Editing a nanobody against a DUF4304 domain-containing protein

The target was a DUF4304 domain-containing protein: MSRYAATTAVSSEHRRAEIERTLRRYGADGFAYATQGRRAMVEFAMTGRRVRFTLTLPDPSDERFTLTPTGRDRTQAAAEREYEQAVRQSWAALALVIKAKLEAIEAGISTLDAEFLAGIVLPDGSTVGERTVPQIDAAYAGSTLPALLPGGAR

The starting nanobody, numbered sequentially along its chain, was: QVKLQQSGGGLVQPGGSLRLSCAASESDFMFYSKGWYRQAPGNQRELVATISNDGITNYADSVKGRFTISRDNAKNTVYLQMNNLEPGDTAVYYCNLKLKFSGMGDQHYWGQGTQVTVSS

Modelled complex:
Amino acid sequence: MSRYAATTAVSSEHRRAEIERTLRRYGADGFAYATQGRRAMVEFAMTGRRVRFTLTLPDPSDERFTLTPTGRDRTQAAAEREYEQAVRQSWAALALVIKAKLEAIEAGISTLDAEFLAGIVLPDGSTVGERTVPQIDAAYAGSTLPALLPGGAR
Amino acid sequence: QVKLQQSGGGLVQPGGSLRLSCAASESDFMFYSKGWYRQAPGNQRELVATISNDGITNYADSVKGRFTISRDNAKNTVYLQMNNLEPGDTAVYYCNLKLKFSGMGDQHYWGQGTQVTVSS
């Protein structure tokens, strides 16, 4: 494993551990993490809900990593450093969102369901967001209000 | 209630082949470990084959060399290719998705089951 790749793995693992500690401090019962290719998933359990986030990590072949701002090729090491920074920023953004929502819930400004609605995992393993976003699109296209969830009444 | 769609079972003669499919409707399929289990009348449900989210396979001794588990993440589908079927393979086959959870135990999602009958 190259020194760059080892540094990236430690940085990502550190950020994942921070997310888990924050969630447990606010009462989470469990935590899951998985990756496949450029996709990553974080899921936590709290107060009878399972809440899932997915990330699509940047493509390392993207020109923003492989070329300088003036369009010249970066060295492999420079491209890897740019990519690592983008990956860290993706994880940092997720950590920030989760903590802010938990703070709002603790302060009484909001609720778990309201803040994490799109990530709530349904009994079939899908999320509310996965099921409702296409229906929202359909509602605006047709100016109707379709059922947002299976078997749901309006 | 369960959104795993199983297909591909049926009646087949000894020595024949069947391919079972289990399709999930959601894109998060790729993060799960996948498995096939079976249950014959009067028996406990038993593991047949698993494939981890990173592609590592494992098989029950009774099916090694005859069955192959595979998945297609683009189609959110796990397959079980069953060759050289024997009467002892007669069972209801269940697909399974598993997510390992710290602190509360693994989460499982089960298909409704597909009957496979091996009889002449």

All structures and binding outcomes here were computed predictions, not experimental measurements.

The first mutant, p.Phe101Leu, replaced a CDR3 ring that lay against target Gly30, Phe31, Ala32, Glu43 and Phe44. It ranked lower than the parent sequence (the best design so far) and was discarded. The model could not place it reliably, perhaps because leucine covered less of this strand surface.

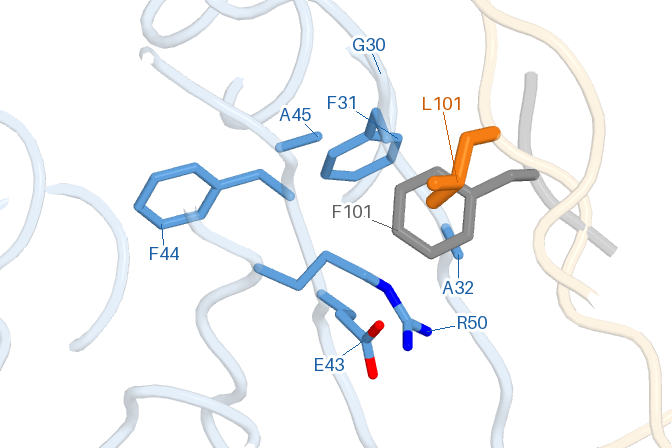
The p.Phe101Leu edit near target Gly30, Phe31, Ala32 and Glu43, with the old side chain gray, the new one orange and target residues blue. Only one of the repeated predictions is pictured each time, with dashes for its possible hydrogen bonds; the text goes by what most predictions agree on, which may be fewer bonds.

In CDR1, p.Tyr32Val removed a side chain that hydrogen-bonded to target Arg52. The ranking hardly moved, and tyrosine stayed. Valine made no lasting contact, and binder Glu26 lost both its salt bridge to target Arg131 and its proximity to the acidic Asp124 and Glu130. The tyrosine's bond appeared dispensable.

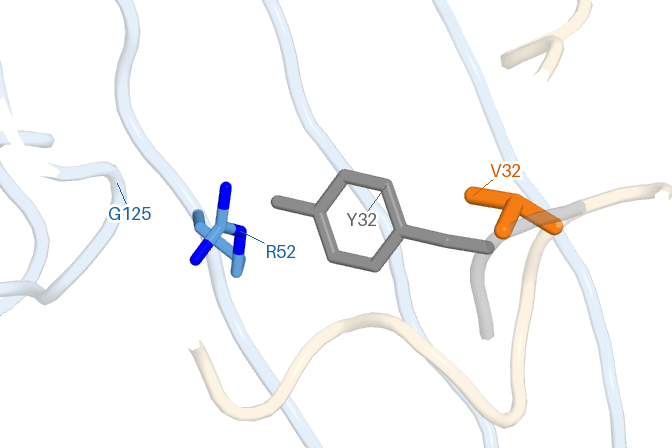
The p.Tyr32Val edit with target Arg52 and Gly125.

Binder Leu99, in CDR3, rested on target Ala32 and Met41 until p.Leu99Gly removed its side chain. By the model, this mutant was less likely to bind, and it was dropped. No dependable pose emerged; glycine probably gave up hydrophobic packing and loosened the loop.

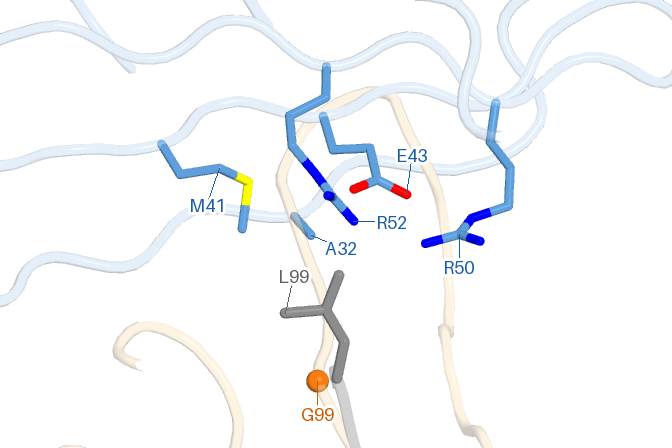
The p.Leu99Gly mutant laid onto the earlier pose, near target Ala32 and Met41.

The edit p.Ser27Asp put a charge on a CDR1 position that grazed target Glu130. It ranked about level with the parent sequence and was not kept. Aspartate found no steady partner, and binder Glu26 lost its salt bridge to target Arg131, apparently at little cost.

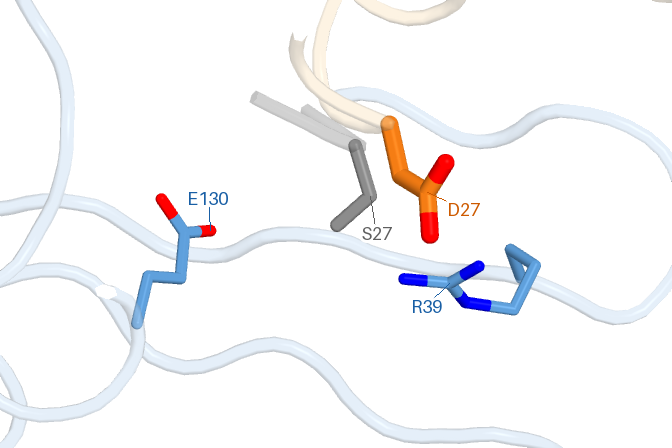
The p.Ser27Asp edit with target Arg39 and Glu130.

In CDR3, p.Tyr109Pro replaced a residue hydrogen-bonded to target Arg50. The mutant ranked lower and was rejected. Its placement was uncertain, but proline restricts the backbone and lacks an amide hydrogen, so it may have distorted the base of the loop.

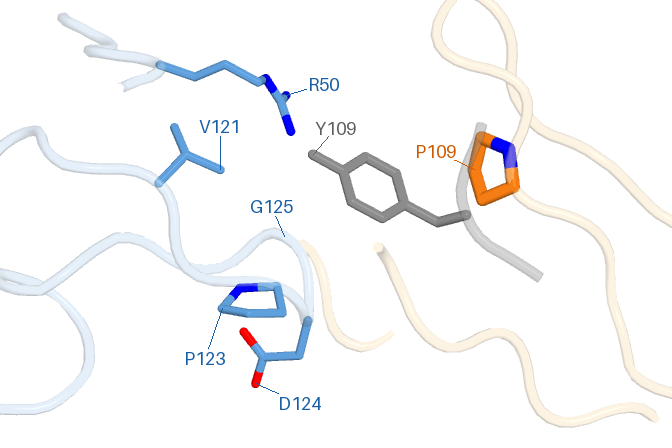
The p.Tyr109Pro edit near target Arg50, Asp124 and Gly125.

Binder Asp54, in CDR2, only brushed target Gln36. With p.Asp54Ala, binding was predicted to be about as likely as before, so the parent sequence stood. Alanine made no persistent contact, and the bridge from binder Glu26 to target Arg131 disappeared. The aspartate seemed to contribute little.

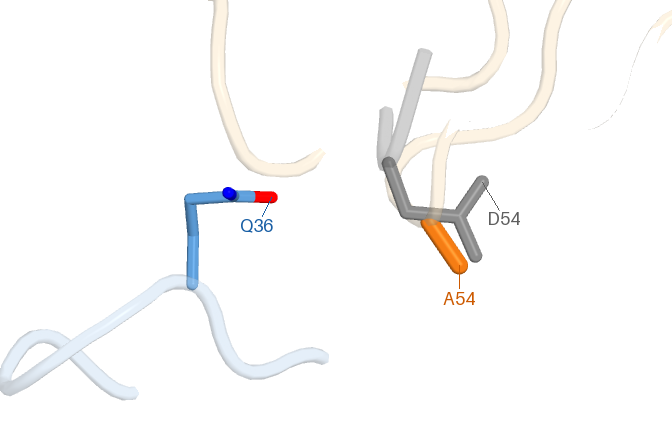
The p.Asp54Ala edit beside target Gln36.

The edit p.Phe31Met changed a CDR1 ring nestled among target Ala34, Thr35, Arg39, Ala40, Met41 and Thr54. The model judged the mutant less likely to bind, and phenylalanine was retained. No convincing pose was found, suggesting that a flexible hydrophobic chain could not replace the flat, rigid ring.

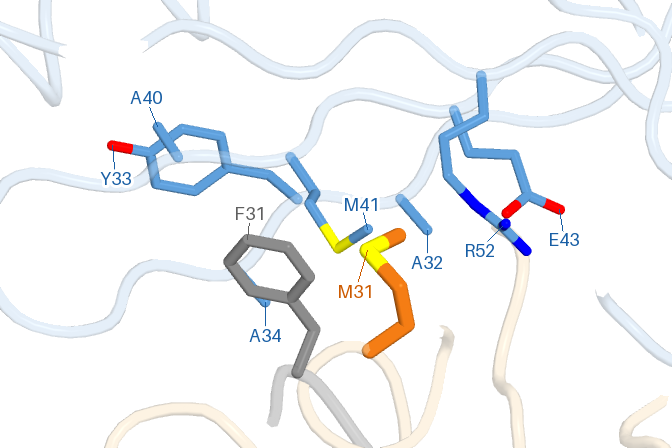
The p.Phe31Met edit near target Ala34, Ala40 and Met41.

Next, p.Ser102Tyr enlarged a CDR3 serine that hydrogen-bonded to target Arg24 and to the backbone of target Phe31. This mutant ranked higher and became the parent sequence. Of those bonds, tyrosine kept only the backbone-to-backbone link with Phe31, while binder Glu26 lost its proximity to target Asp124 and its bridge to Arg131. These changes did not clearly explain the gain, although later structures showed the ring against target Arg16, a possible source of useful packing.

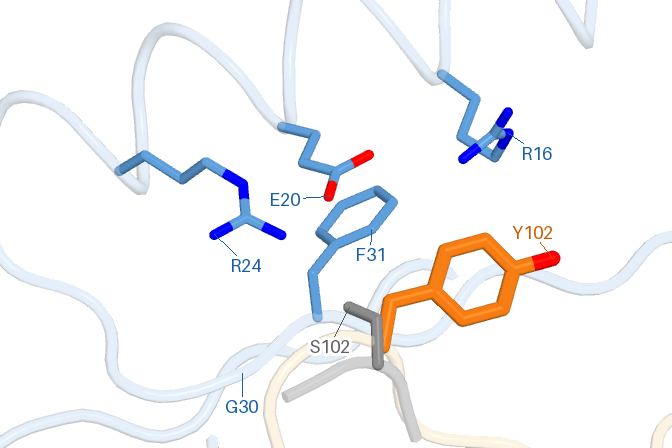
The p.Ser102Tyr edit with target Arg16, Arg24 and Phe31.

Binder Tyr109 now touched target Gly125 as well as bonding to Arg50. The edit p.Tyr109Gln left the ranking essentially unchanged and was not adopted. Glutamine merely skimmed target Asp124 and Gly125. Since the Arg50 bond could be spared, the earlier proline penalty more plausibly arose from the backbone.

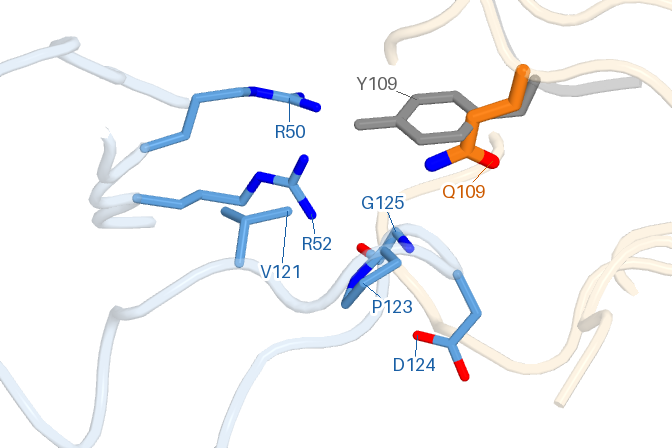
The p.Tyr109Gln edit near target Arg50, Asp124 and Gly125.

In CDR1, p.Met30Leu altered a side chain lying against target Gln36 and Arg39. The two designs ranked alike, and methionine stayed. Leucine reached only Gln36, while binder Glu26 gained packing with target Ser126 and binder Phe101 with target Arg50, possibly offsetting the loss.

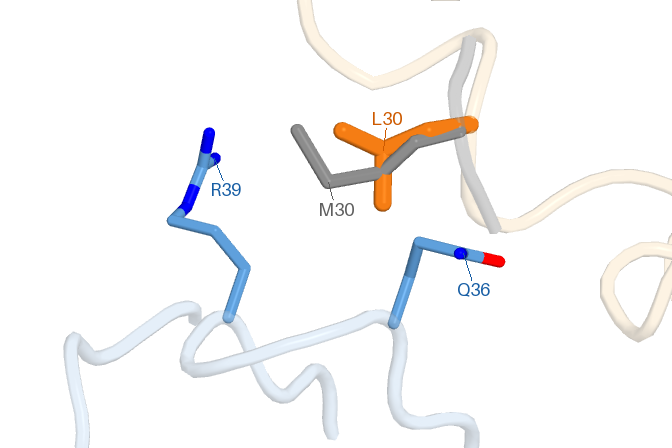
The p.Met30Leu edit beside target Gln36 and Arg39.

Binder Gln107, in CDR3, leaned on target Arg50. The edit p.Gln107Ile made the design more likely to bind, by the model, and was carried forward. Isoleucine touched the same arginine. It may have better suited that residue's hydrocarbon stem, or its branched shape may have steadied an extended backbone.

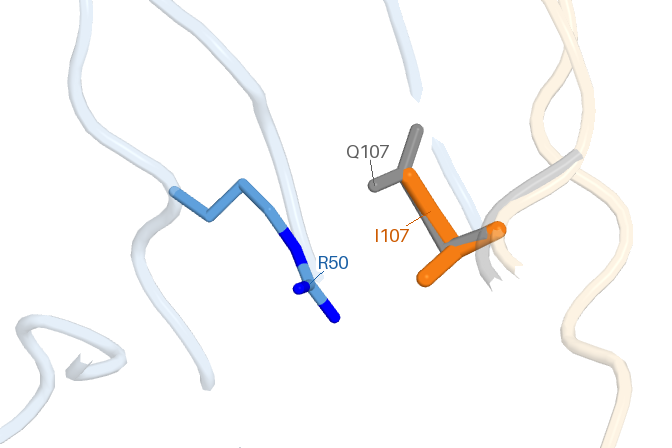
The p.Gln107Ile edit beside target Arg50.

The edit p.Phe31Ile replaced the CDR1 ring, whose patch now also included target Gln36. The mutant ranked lower and was set aside. Isoleucine contacted target Ala34, Met41 and Glu43, and binder Met30 spread onto target Thr35 and Met41. Binder Asp28 switched its salt bridge from target Arg52 to Arg39, and binder Asn53 lost its bond to the target Thr35 backbone. The loop had apparently shifted around a poorer fit.

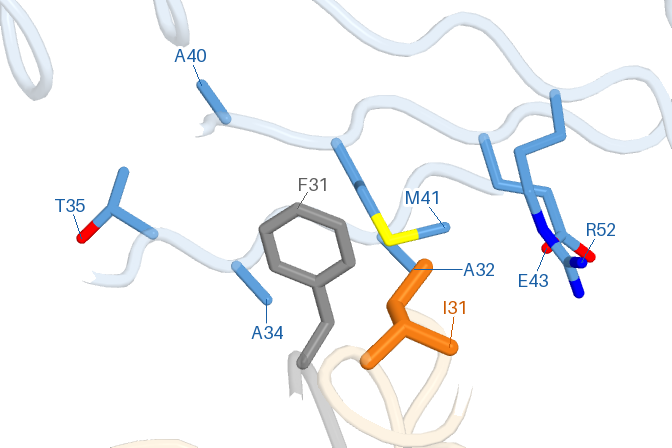
The p.Phe31Ile edit near target Ala34, Met41 and Glu43.

In CDR1, p.Asp28Gly removed a side chain that packed and formed a salt bridge with target Arg52, close to the likewise negative Glu130. The mutant ranked higher and took over as the parent sequence. Glycine scarcely reached Arg52, which now paired with binder Glu26 and lost its bond to binder Tyr32. In the framework, Val2 gained a backbone-to-backbone hydrogen bond with target Pro123, and binder Ser25 bonded to the target Asp124 backbone. Less repulsion and more flexibility probably let this region settle against the target loop.

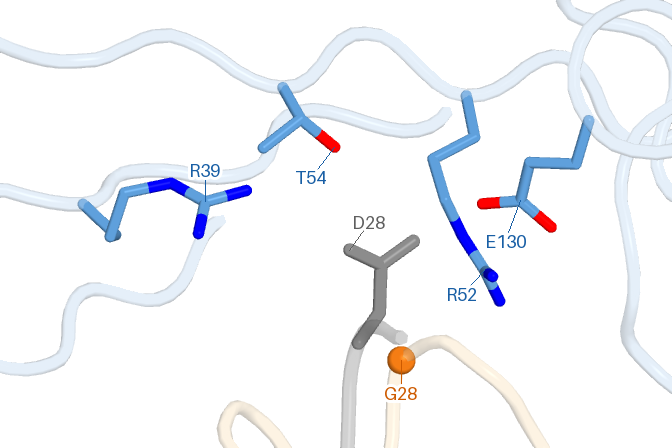
The p.Asp28Gly edit with target Arg52 and Glu130.

On this new parent sequence, p.Phe31Ile again removed the ring from its patch around target Ala34, Met41 and Thr54. The mutant ranked far lower and was discarded. Isoleucine lay on target Ala32, Tyr33, Met41 and Glu43, while binder Met30 moved onto target Ala34, Thr35 and Met41. The new framework contacts vanished, which may explain the larger penalty.

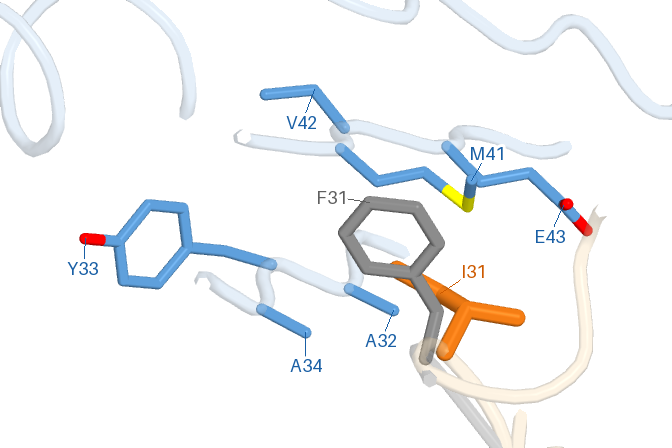
The p.Phe31Ile edit near target Ala32, Tyr33, Met41 and Glu43, with the old binder laid onto the new pose.

Binder Met104, in CDR3, covered target Asp29, Gly30 and Ala45. After p.Met104Arg, the modelled likelihood of binding was much the same, and methionine was kept. Arginine preserved the packing and added a salt bridge to Asp29, while binder Phe101 reached target Ala45. The cost of stripping water from the charges may have cancelled their attraction.

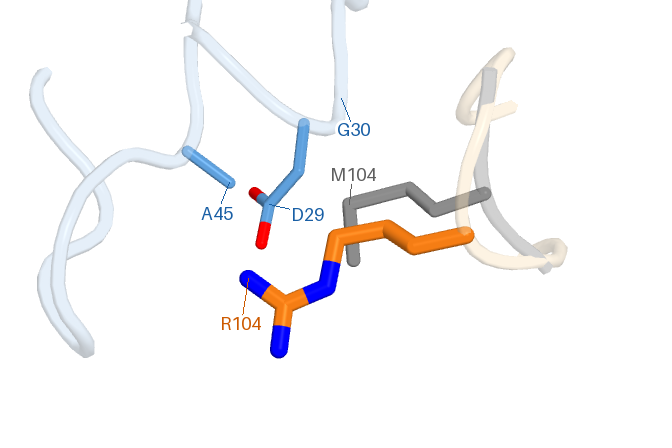
The p.Met104Arg edit with target Asp29, Gly30 and Ala45.

The edit p.Gly105Asp changed a CDR3 residue with no regular target partner. It made no appreciable difference to the ranking and was left out. Aspartate also stayed clear of the target, which probably explained the tolerance, although binder Phe101 lost contact with target Phe44, and binder Tyr102 with target Arg16.

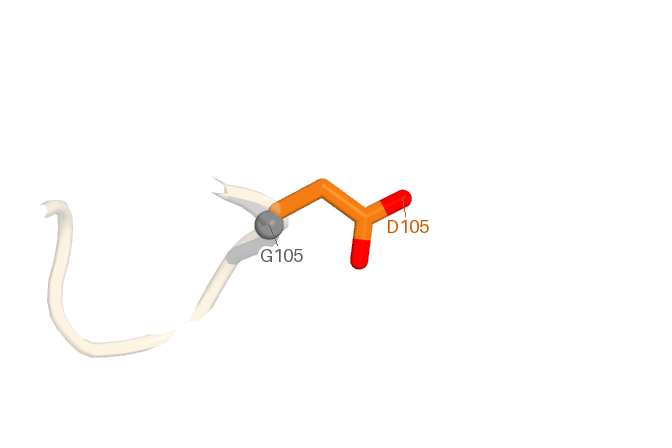
The p.Gly105Asp edit, with no target residue close enough to draw.

With p.Phe31Ser, a small polar group replaced the CDR1 ring in its patch around target Ala34, Met41 and Thr54. By the model, this mutant was far less likely to bind, and it was rejected. It could not be positioned with confidence, presumably because serine left the patch largely unfilled.

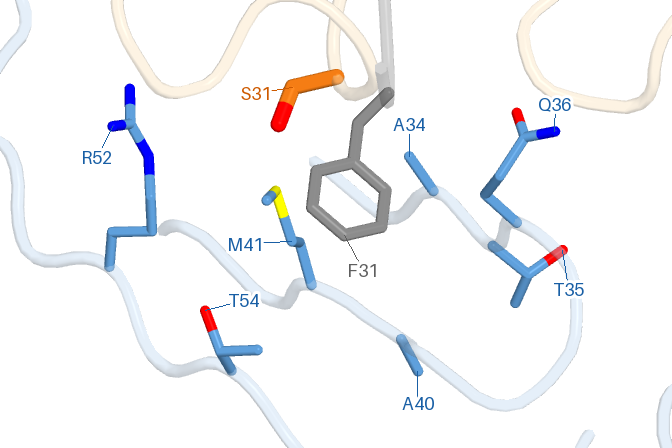
The p.Phe31Ser edit near target Ala34, Met41 and Thr54.

The edit p.Phe101Arg replaced the CDR3 ring spanning target Gly30, Phe31, Ala32, Glu43 and Phe44. The mutant ranked about even with the parent sequence, which was retained. Arginine touched only Gly30, and binder Tyr102 gained a backbone-to-backbone bond with that residue. Binder Val2 lost packing with target Asp124, as did binder Met104 with target Ala45. The new bond, or the edits accumulated since the leucine mutant, may have made the ring easier to spare.

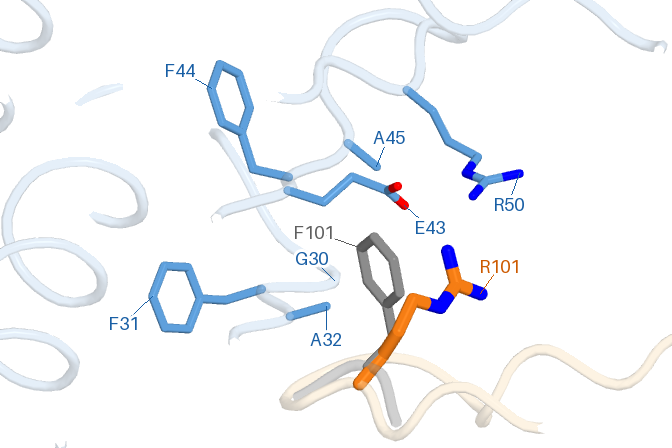
The p.Phe101Arg edit near target Gly30, Phe31, Ala32 and Glu43.

The best design combined p.Asp28Gly, p.Ser102Tyr and p.Gln107Ile. It ranked far higher than the start, with moderate confidence in its predicted interface. Its sequence was: QVKLQQSGGGLVQPGGSLRLSCAASESGFMFYSKGWYRQAPGNQRELVATISNDGITNYADSVKGRFTISRDNAKNTVYLQMNNLEPGDTAVYYCNLKLKFYGMGDIHYWGQGTQVTVSS

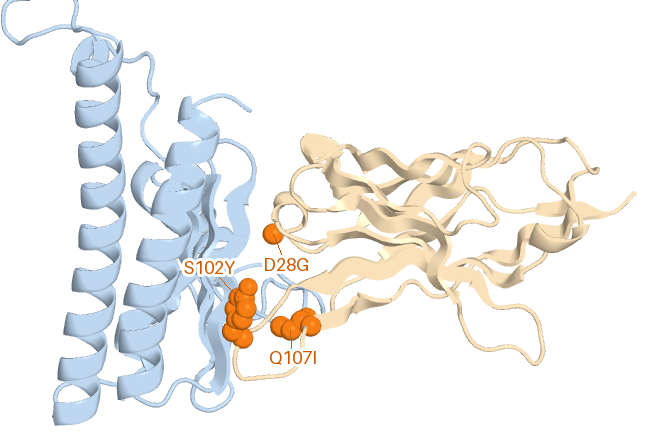
The whole final complex, with the target pale blue, the binder pale orange and side chains that differ from the start as orange spheres.

Overall, the predictions favored a binder that covered the target's strands with large hydrophobic side chains. Binder Phe31 was the clearest requirement, since methionine, isoleucine and serine all ranked lower in the patch around target Ala34 and Met41. Binder Leu99 and Phe101 extended that cover over target Ala32, although arginine was tolerated at 101 in the improved design. The model also preferred tyrosine at binder 102, with its backbone bonded to target Phe31, isoleucine at 107 against target Arg50, and glycine over aspartate at 28. That glycine came with binder Glu26 pairing with target Arg52 and the framework bonding to the target loop at Pro123 and Asp124.

Besides losing the ring at binder position 31, the predictions disfavored glycine at 99, proline at 109 and, at least in the starting design, leucine at 101. The edits tried at binder positions 27, 30, 32, 54, 104 and 105 changed little. Individual side-chain hydrogen bonds and salt bridges often came and went without moving the ranking, so this target appeared to reward close packing and backbone fit more than added charge pairs.